Researcher: The target is a carrier domain-containing protein from Pseudonocardiaceae: MPQQEVHAVVERFVRDINDSEHVEVPAAASLGEIGLDSLSIVDLLFKLEREFEVSIPDEALPNLTTVGALVEYVNSEKRGDI

The starting binder is a nanobody, numbered sequentially along its chain: EVQLVESGGGLVQPGGSLRLSCTASGMVSSIIMMGWYRQAPGNQRELAATIFSAGFTEYADSVKGRFTISRDKNTVYLQMNSLKPEDTAVYYCHLVQRIAKGSYSQYWGQGTQVTVSS

Modeller: All structures and binding changes here are computational predictions, not experimental observations.

Researcher: True or false: the binder edit Ile32Leu would boost predicted affinity.

Modeller: False; predicted affinity stays about level. Either side chain at this CDR1 position rests against the target's Val42 and Phe46, so the two similar hydrophobic shapes seem interchangeable. Binder Met33 also picks up target Val42, but the starting design stays.

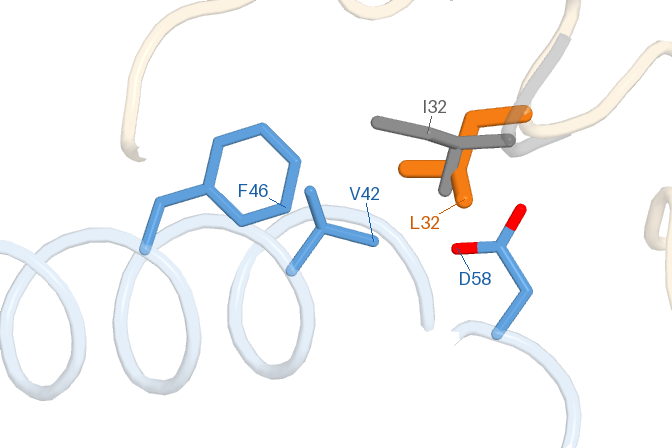
Ile32Leu near target Val42, Phe46 and Asp58, with the old side chain gray, the new one orange and target residues blue. Only one of the repeated predictions is pictured each time, with dashes for its possible hydrogen bonds; only those that persist from model to model count as bonds in the text.

Researcher: Weaker or stronger in the predictions: the binder with Ile32Val, Glu58Met and Gln106Val?

Modeller: Stronger, as modelled, and this becomes the best design so far. In CDR2, Glu58 only grazes target Ser38, whereas methionine lies against target Asp37, Ser38 and Ile41. Replacing a negative charge near an aspartate with a flexible nonpolar chain plausibly helps, though no edit is isolated. Binder Val32 loosens its contact with target Val42 and Phe46, while Val106 in CDR3 keeps target Leu39. Elsewhere, binder Met33 gains target Val42, and binder Tyr37 hydrogen-bonds to target Asp37.

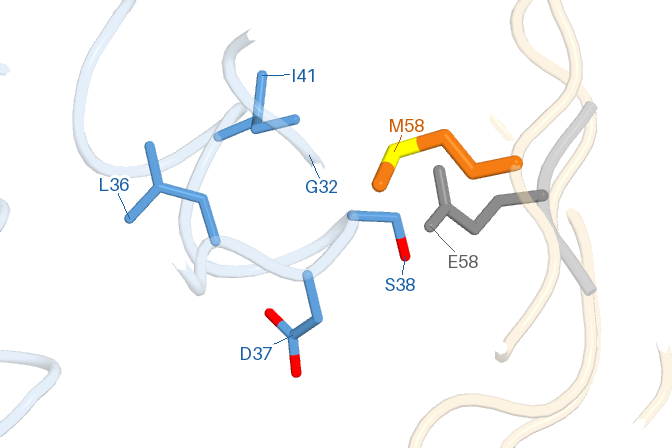
Glu58Met with target Leu36, Asp37, Ser38 and Ile41.

Researcher: Identify the impact of Met33Leu and Phe52His on computed binding strength.

Modeller: Computed binding strength decreases sharply. Beforehand, Met33 in CDR1 touches target Ser38, Leu39 and Val42, and Phe52 in CDR2 touches target Ser38 and Leu61. The candidate cannot be placed reliably, so its contacts are unknown. The branched leucine, the more polar histidine or both may fit poorly.

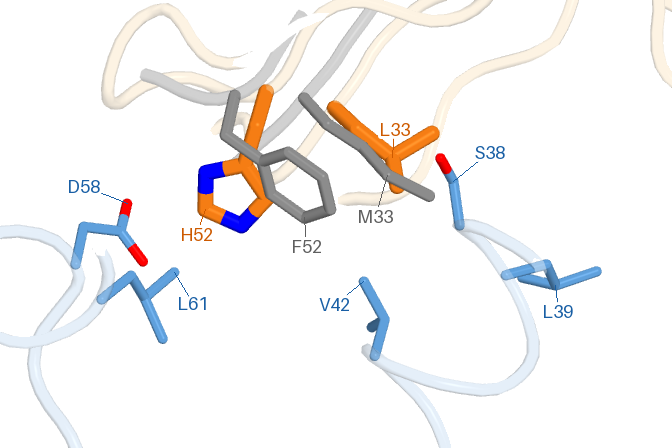
Met33Leu and Phe52His with target Ser38, Leu39, Val42 and Leu61.

Researcher: Is the Thr50Arg candidate predicted to bind worse than the best design so far?

Modeller: Yes, far worse in the prediction. Thr50 in CDR2 sits against target Ser38 and hydrogen-bonds to it. With arginine, no dependable binding arrangement emerges, perhaps because a long, charged chain cannot fit where a small one sits.

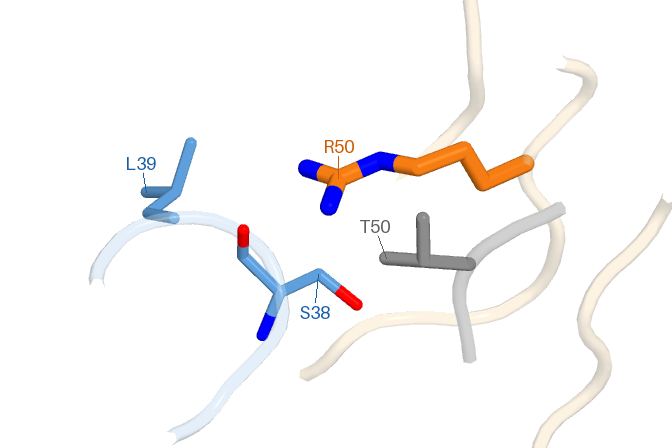
Thr50Arg with target Ser38 and Leu39.

Researcher: True or false: Ala100Lys with Tyr104Trp would raise modelled affinity.

Modeller: False; modelled affinity goes down. In CDR3, Tyr104 lies across target Val42, Asp43 and Phe46 and hydrogen-bonds to that aspartate, but tryptophan keeps only Phe46. Binder Ala100 brushes target Phe46, while lysine finds no lasting partner. Binder Val106 also loses target Leu39. The loop may sit less snugly, through either edit.

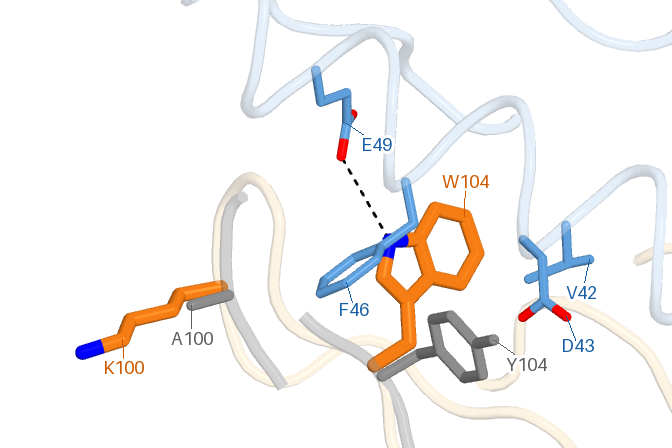
Tyr104Trp and Ala100Lys with target Val42, Asp43, Phe46 and Glu49.

Researcher: Is binding expected to be weaker or stronger with Ala54Val?

Modeller: Neither; expected binding is about the same. Ala54 in CDR2 meets target Pro62. Valine adds target Asp58, and binder His94 gains target Leu39. There seems to be room for more bulk but little reward, and alanine stays.

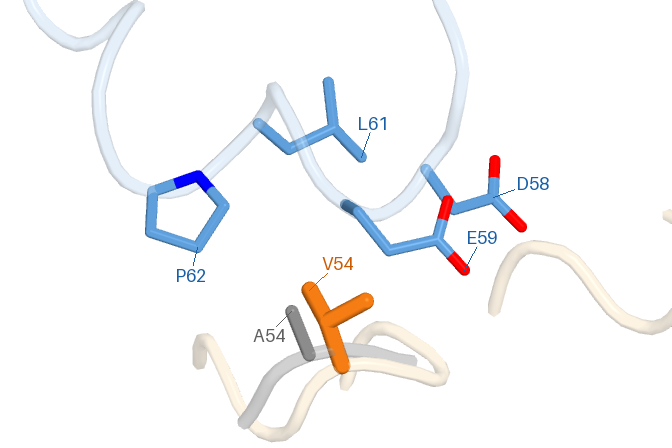
Ala54Val with target Asp58, Glu59, Leu61 and Pro62.

Researcher: Identify the predicted impact of Ser53Gly, Met58Phe and Arg98Asn.

Modeller: Predicted binding strength decreases greatly. Arg98 in CDR3 normally forms salt bridges with target Glu49 and Asp58, hydrogen-bonds to the target's Ile56 backbone and leans on its Phe46. Asparagine lacks that reach and charge. In CDR2, a rigid ring replaces the methionine beside target Asp37, Ser38 and Ile41, and glycine replaces a serine that skims target Asp58. No trustworthy complex results, and any of these edits could contribute.

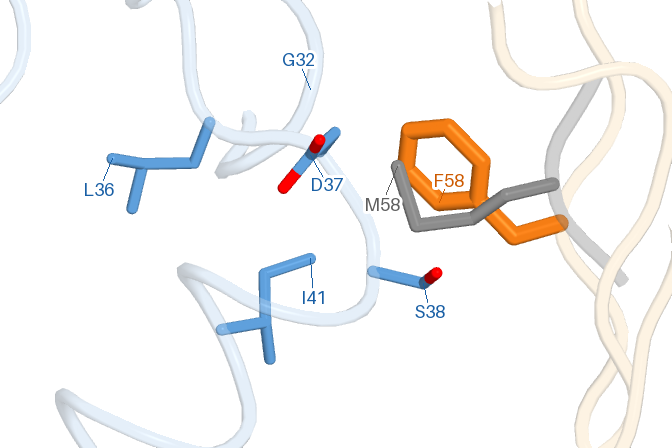
Met58Phe with target Leu36, Asp37, Ser38 and Ile41.

Researcher: Is Tyr104Pro modelled as binding worse than the best design so far?

Modeller: Yes, it is modelled as worse. Proline retains target Phe46 but gives up the tyrosine's contacts with target Val42 and Asp43. Binder Gly102 loses its backbone hydrogen bond to target Glu49, and binder Val106 loses target Leu39. These wider losses suggest that proline's constrained backbone distorts CDR3.

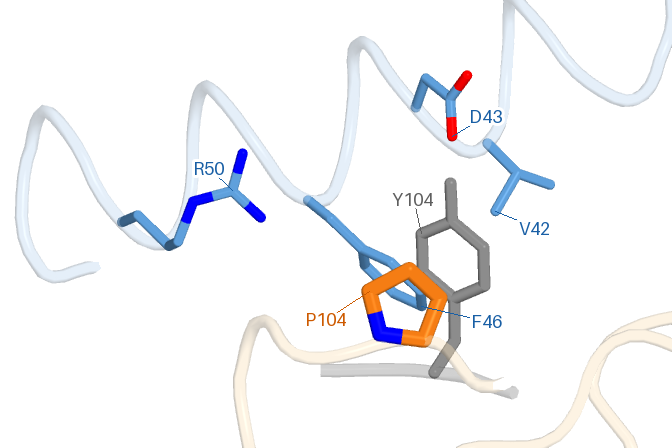
Tyr104Pro with target Val42, Asp43, Phe46 and Arg50.

Researcher: True or false: Arg98Ala, Ser103Thr and Tyr104Phe would boost computed affinity.

Modeller: False; computed affinity goes down. In CDR3, Ala98 still touches target Phe46 but loses the salt bridges and the bond to the target's backbone. Binder Phe104 keeps the ring contacts without the hydrogen bond to target Asp43, and position 103 stays at the edge of target Phe46. CDR2 gains contacts with target Val42 and Asp58 but loses Pro62, and binder Lys101 leaves target Ser55. Removing a positive charge between acidic residues is a plausible cost, though it is not isolated.

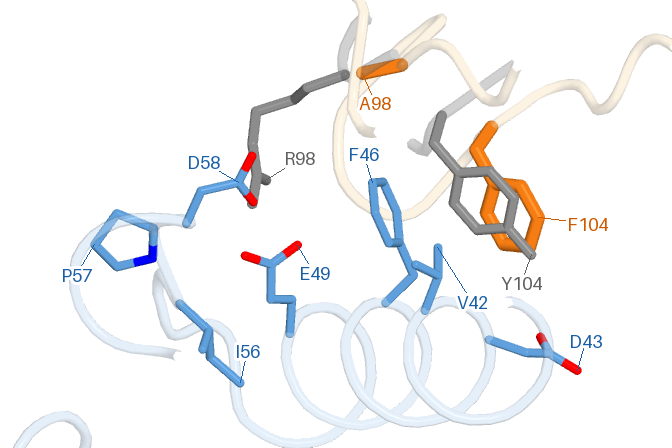
Tyr104Phe and Arg98Ala with target Asp43, Phe46, Glu49, Ile56 and Asp58.

Researcher: Weaker or stronger, as predicted: the binder with Thr50Ile?

Modeller: Much weaker, as predicted. Isoleucine is bulkier than threonine and lacks a hydroxyl to offer target Ser38, and the candidate has no reliable placement. Since arginine also fares badly, this position may simply be cramped.

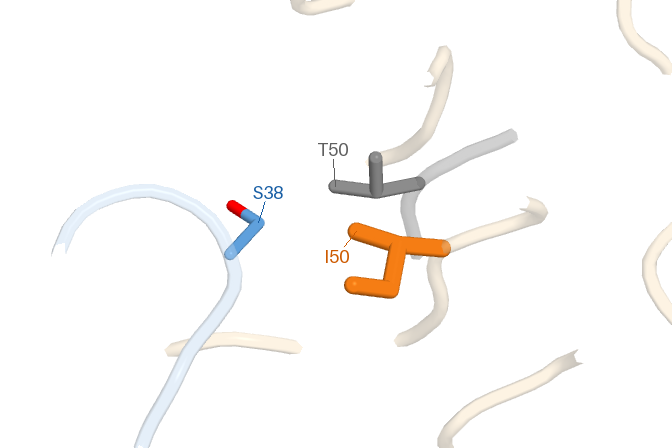
Thr50Ile with target Ser38.

Researcher: Identify the impact of Ala100Gly on modelled binding strength.

Modeller: Modelled binding strength is essentially unaffected. Either residue at this CDR3 position only skims target Phe46, so the methyl group seems dispensable. Binder Ser53 gains a hydrogen bond to target Asp58, but the edit is not kept.

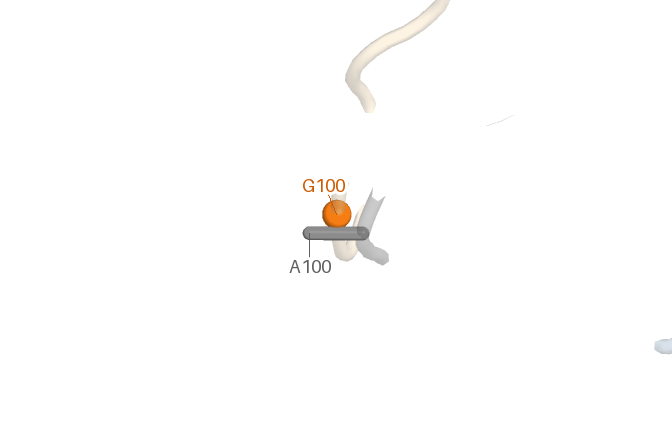
Ala100Gly, with no target residue close enough to be drawn.

Researcher: Is the candidate with Phe52Met and Gly102Asp expected to bind worse than the best design so far?

Modeller: Yes, it is expected to be far worse. Methionine keeps target Leu61 but loses Ser38. Gly102 in CDR3 makes backbone hydrogen bonds with target Glu49 and Arg50, whereas aspartate merely grazes target Phe46 and Arg50. Binder Thr50 loses its bond to target Ser38, and binder Lys101 loses target Ser55. Repulsion from target Glu49 could displace the loop, but the edits' effects cannot be separated.

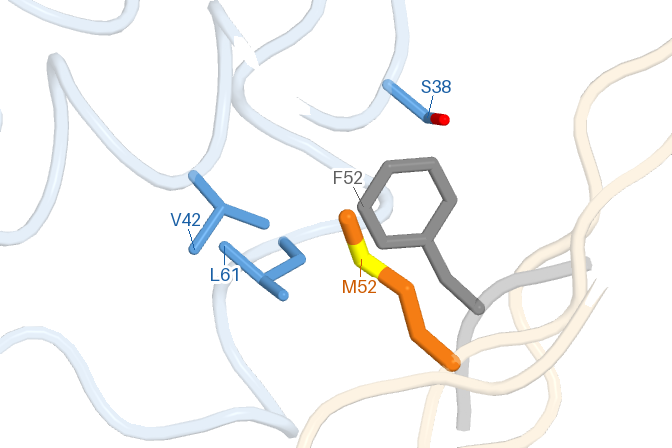
Phe52Met with target Ser38, Val42 and Leu61.

Researcher: True or false: Phe52His, Ser53Tyr and Gly102Lys would increase predicted affinity.

Modeller: False; predicted affinity falls steeply. The edits put a more polar ring where the binder meets target Ser38 and Leu61, a large ring near target Asp58, and a long side chain on the backbone that bonds to target Glu49 and Arg50. Crowding is possible, but the complex is too uncertain to show a cause.

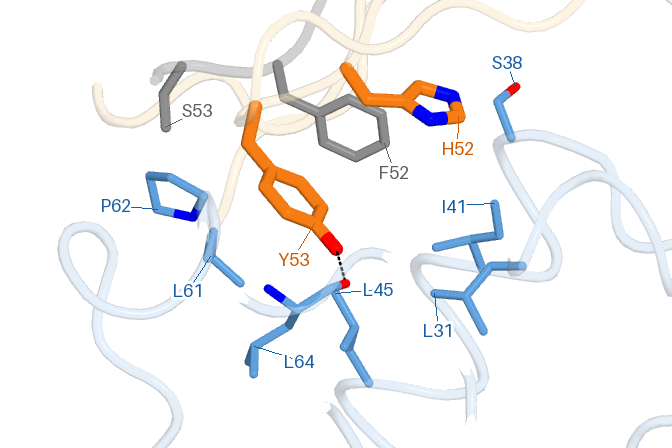
Phe52His and Ser53Tyr with target Ser38, Ile41, Leu45, Leu61 and Pro62.

Researcher: Is computed binding weaker or stronger with Phe52Ser alone?

Modeller: Neither; computed binding is comparable, and phenylalanine stays. Serine loses target Ser38 and scarcely reaches Leu61. Binder Met33 loses target Leu39, and binder Thr50 loses its hydrogen bond to target Ser38. Possibly in compensation, binder Phe56 settles against target Leu61 and Pro62, and binder Val32 against target Asp58. So neither the ring at 52 nor that hydrogen bond appears indispensable.

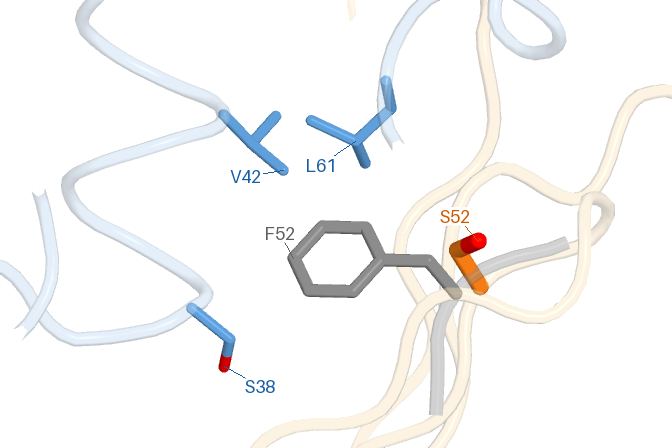
Phe52Ser with target Ser38, Val42 and Leu61.

Researcher: Identify the impact of Phe56Leu on predicted binding strength.

Modeller: Predicted binding strength increases, making this the best design so far. Phe56 in CDR2 hardly reaches target Thr65, while leucine nestles against it, suggesting that the smaller hydrophobic chain fits better. Binder Ser53 also hydrogen-bonds to target Asp58, although the same bond brings no clear benefit with Ala100Gly.

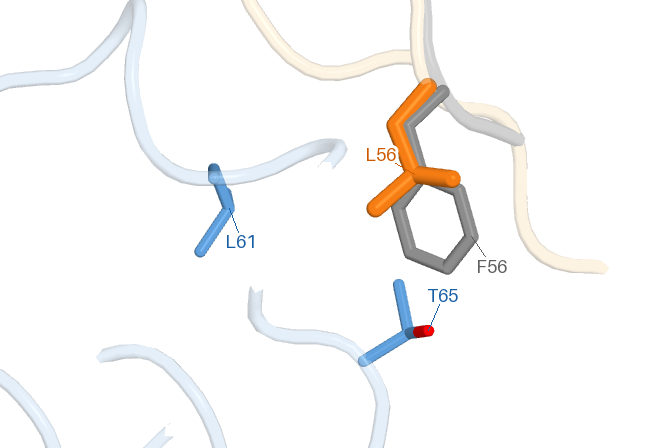
Phe56Leu with target Leu61 and Thr65.

Researcher: Is the candidate with Gln97Lys and Tyr104Gly modelled as binding worse than the best design so far?

Modeller: No, it is modelled as better, and both CDR3 edits are carried forward. Neither residue at 97 holds a steady contact. Binder Tyr104, by now touching only target Val42 and Phe46, gives way to a glycine that just brushes Phe46. The contacts do not explain the gain. Glycine might relax the loop, or lysine might complement the acidic target from a distance.

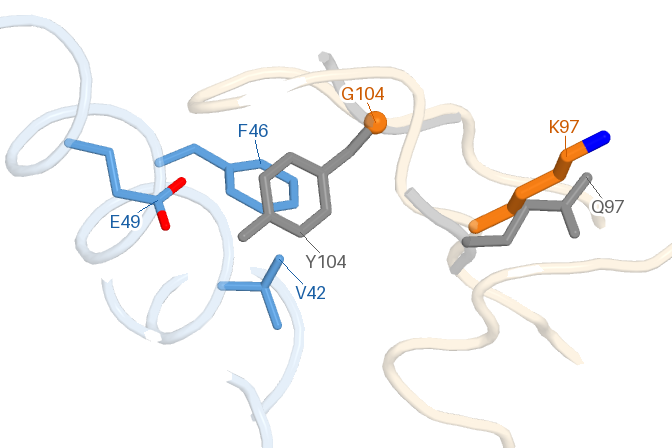
Tyr104Gly and Gln97Lys with target Val42, Phe46 and Glu49.

Researcher: True or false: Phe52Trp with Gly102Ala would boost expected affinity.

Modeller: False; expected affinity drops a long way. Tryptophan keeps target Ser38 and Leu61 and adds Ile41 and Val42. Alanine preserves the backbone bonds to target Glu49 and Arg50 while pressing against both and Phe46. However, binder Leu56 loses target Leu61, and binder Lys101 loses target Glu49. The contacts alone do not account for so large a drop, though added bulk at either site may strain the fit.

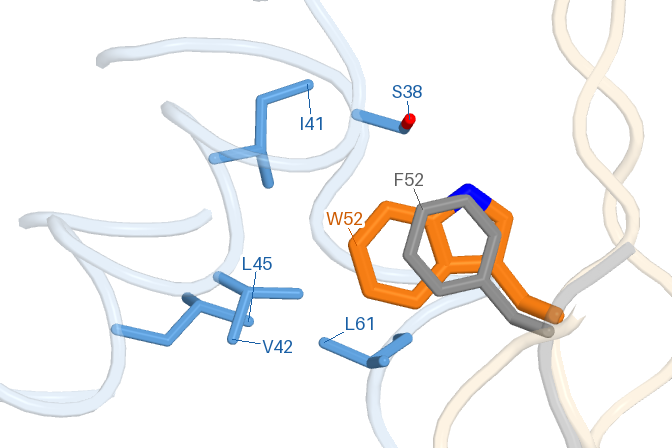
Phe52Trp with target Ser38, Ile41, Val42, Leu45 and Leu61.

Researcher: Which design is best overall?

Modeller: It carries Ile32Val, Phe56Leu, Glu58Met, Gln97Lys, Tyr104Gly and Gln106Val. It is predicted to bind far better than the start, with moderate confidence in its interface. Its sequence is: EVQLVESGGGLVQPGGSLRLSCTASGMVSSIVMMGWYRQAPGNQRELAATIFSAGLTMYADSVKGRFTISRDKNTVYLQMNSLKPEDTAVYYCHLVKRIAKGSGSVYWGQGTQVTVSS

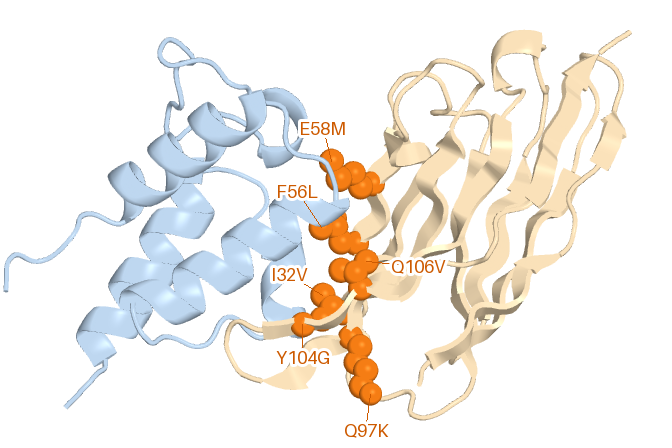
The whole final complex, with the target pale blue, the binder pale orange and side chains that differ from the start as orange spheres.

Researcher: What does this target want from a binder?

Modeller: The predictions favor nonpolar side chains along the target's Ser38 to Val42 stretch, supplied by binder Val32, Met33, Met58, Val106 and Trp108. Binder Tyr37 and the small Thr50 add hydrogen bonds around target Asp37 and Ser38. Leucine at binder position 56, against target Leu61 and Thr65, is the only improvement traced to a single edit. In CDR3, the predictions favor a long, positive Arg98 between target Glu49 and Asp58, and Gly102 beside target Glu49 and Arg50, though the evidence for both comes from combined edits.

They disfavor larger residues at binder position 50 and proline at 104, where glycine does well alongside Lys97. Binder position 52 accepts phenylalanine or serine, while histidine, methionine and tryptophan appear only in combinations that fare badly. Throughout, extra contacts alone do not ensure stronger predicted binding.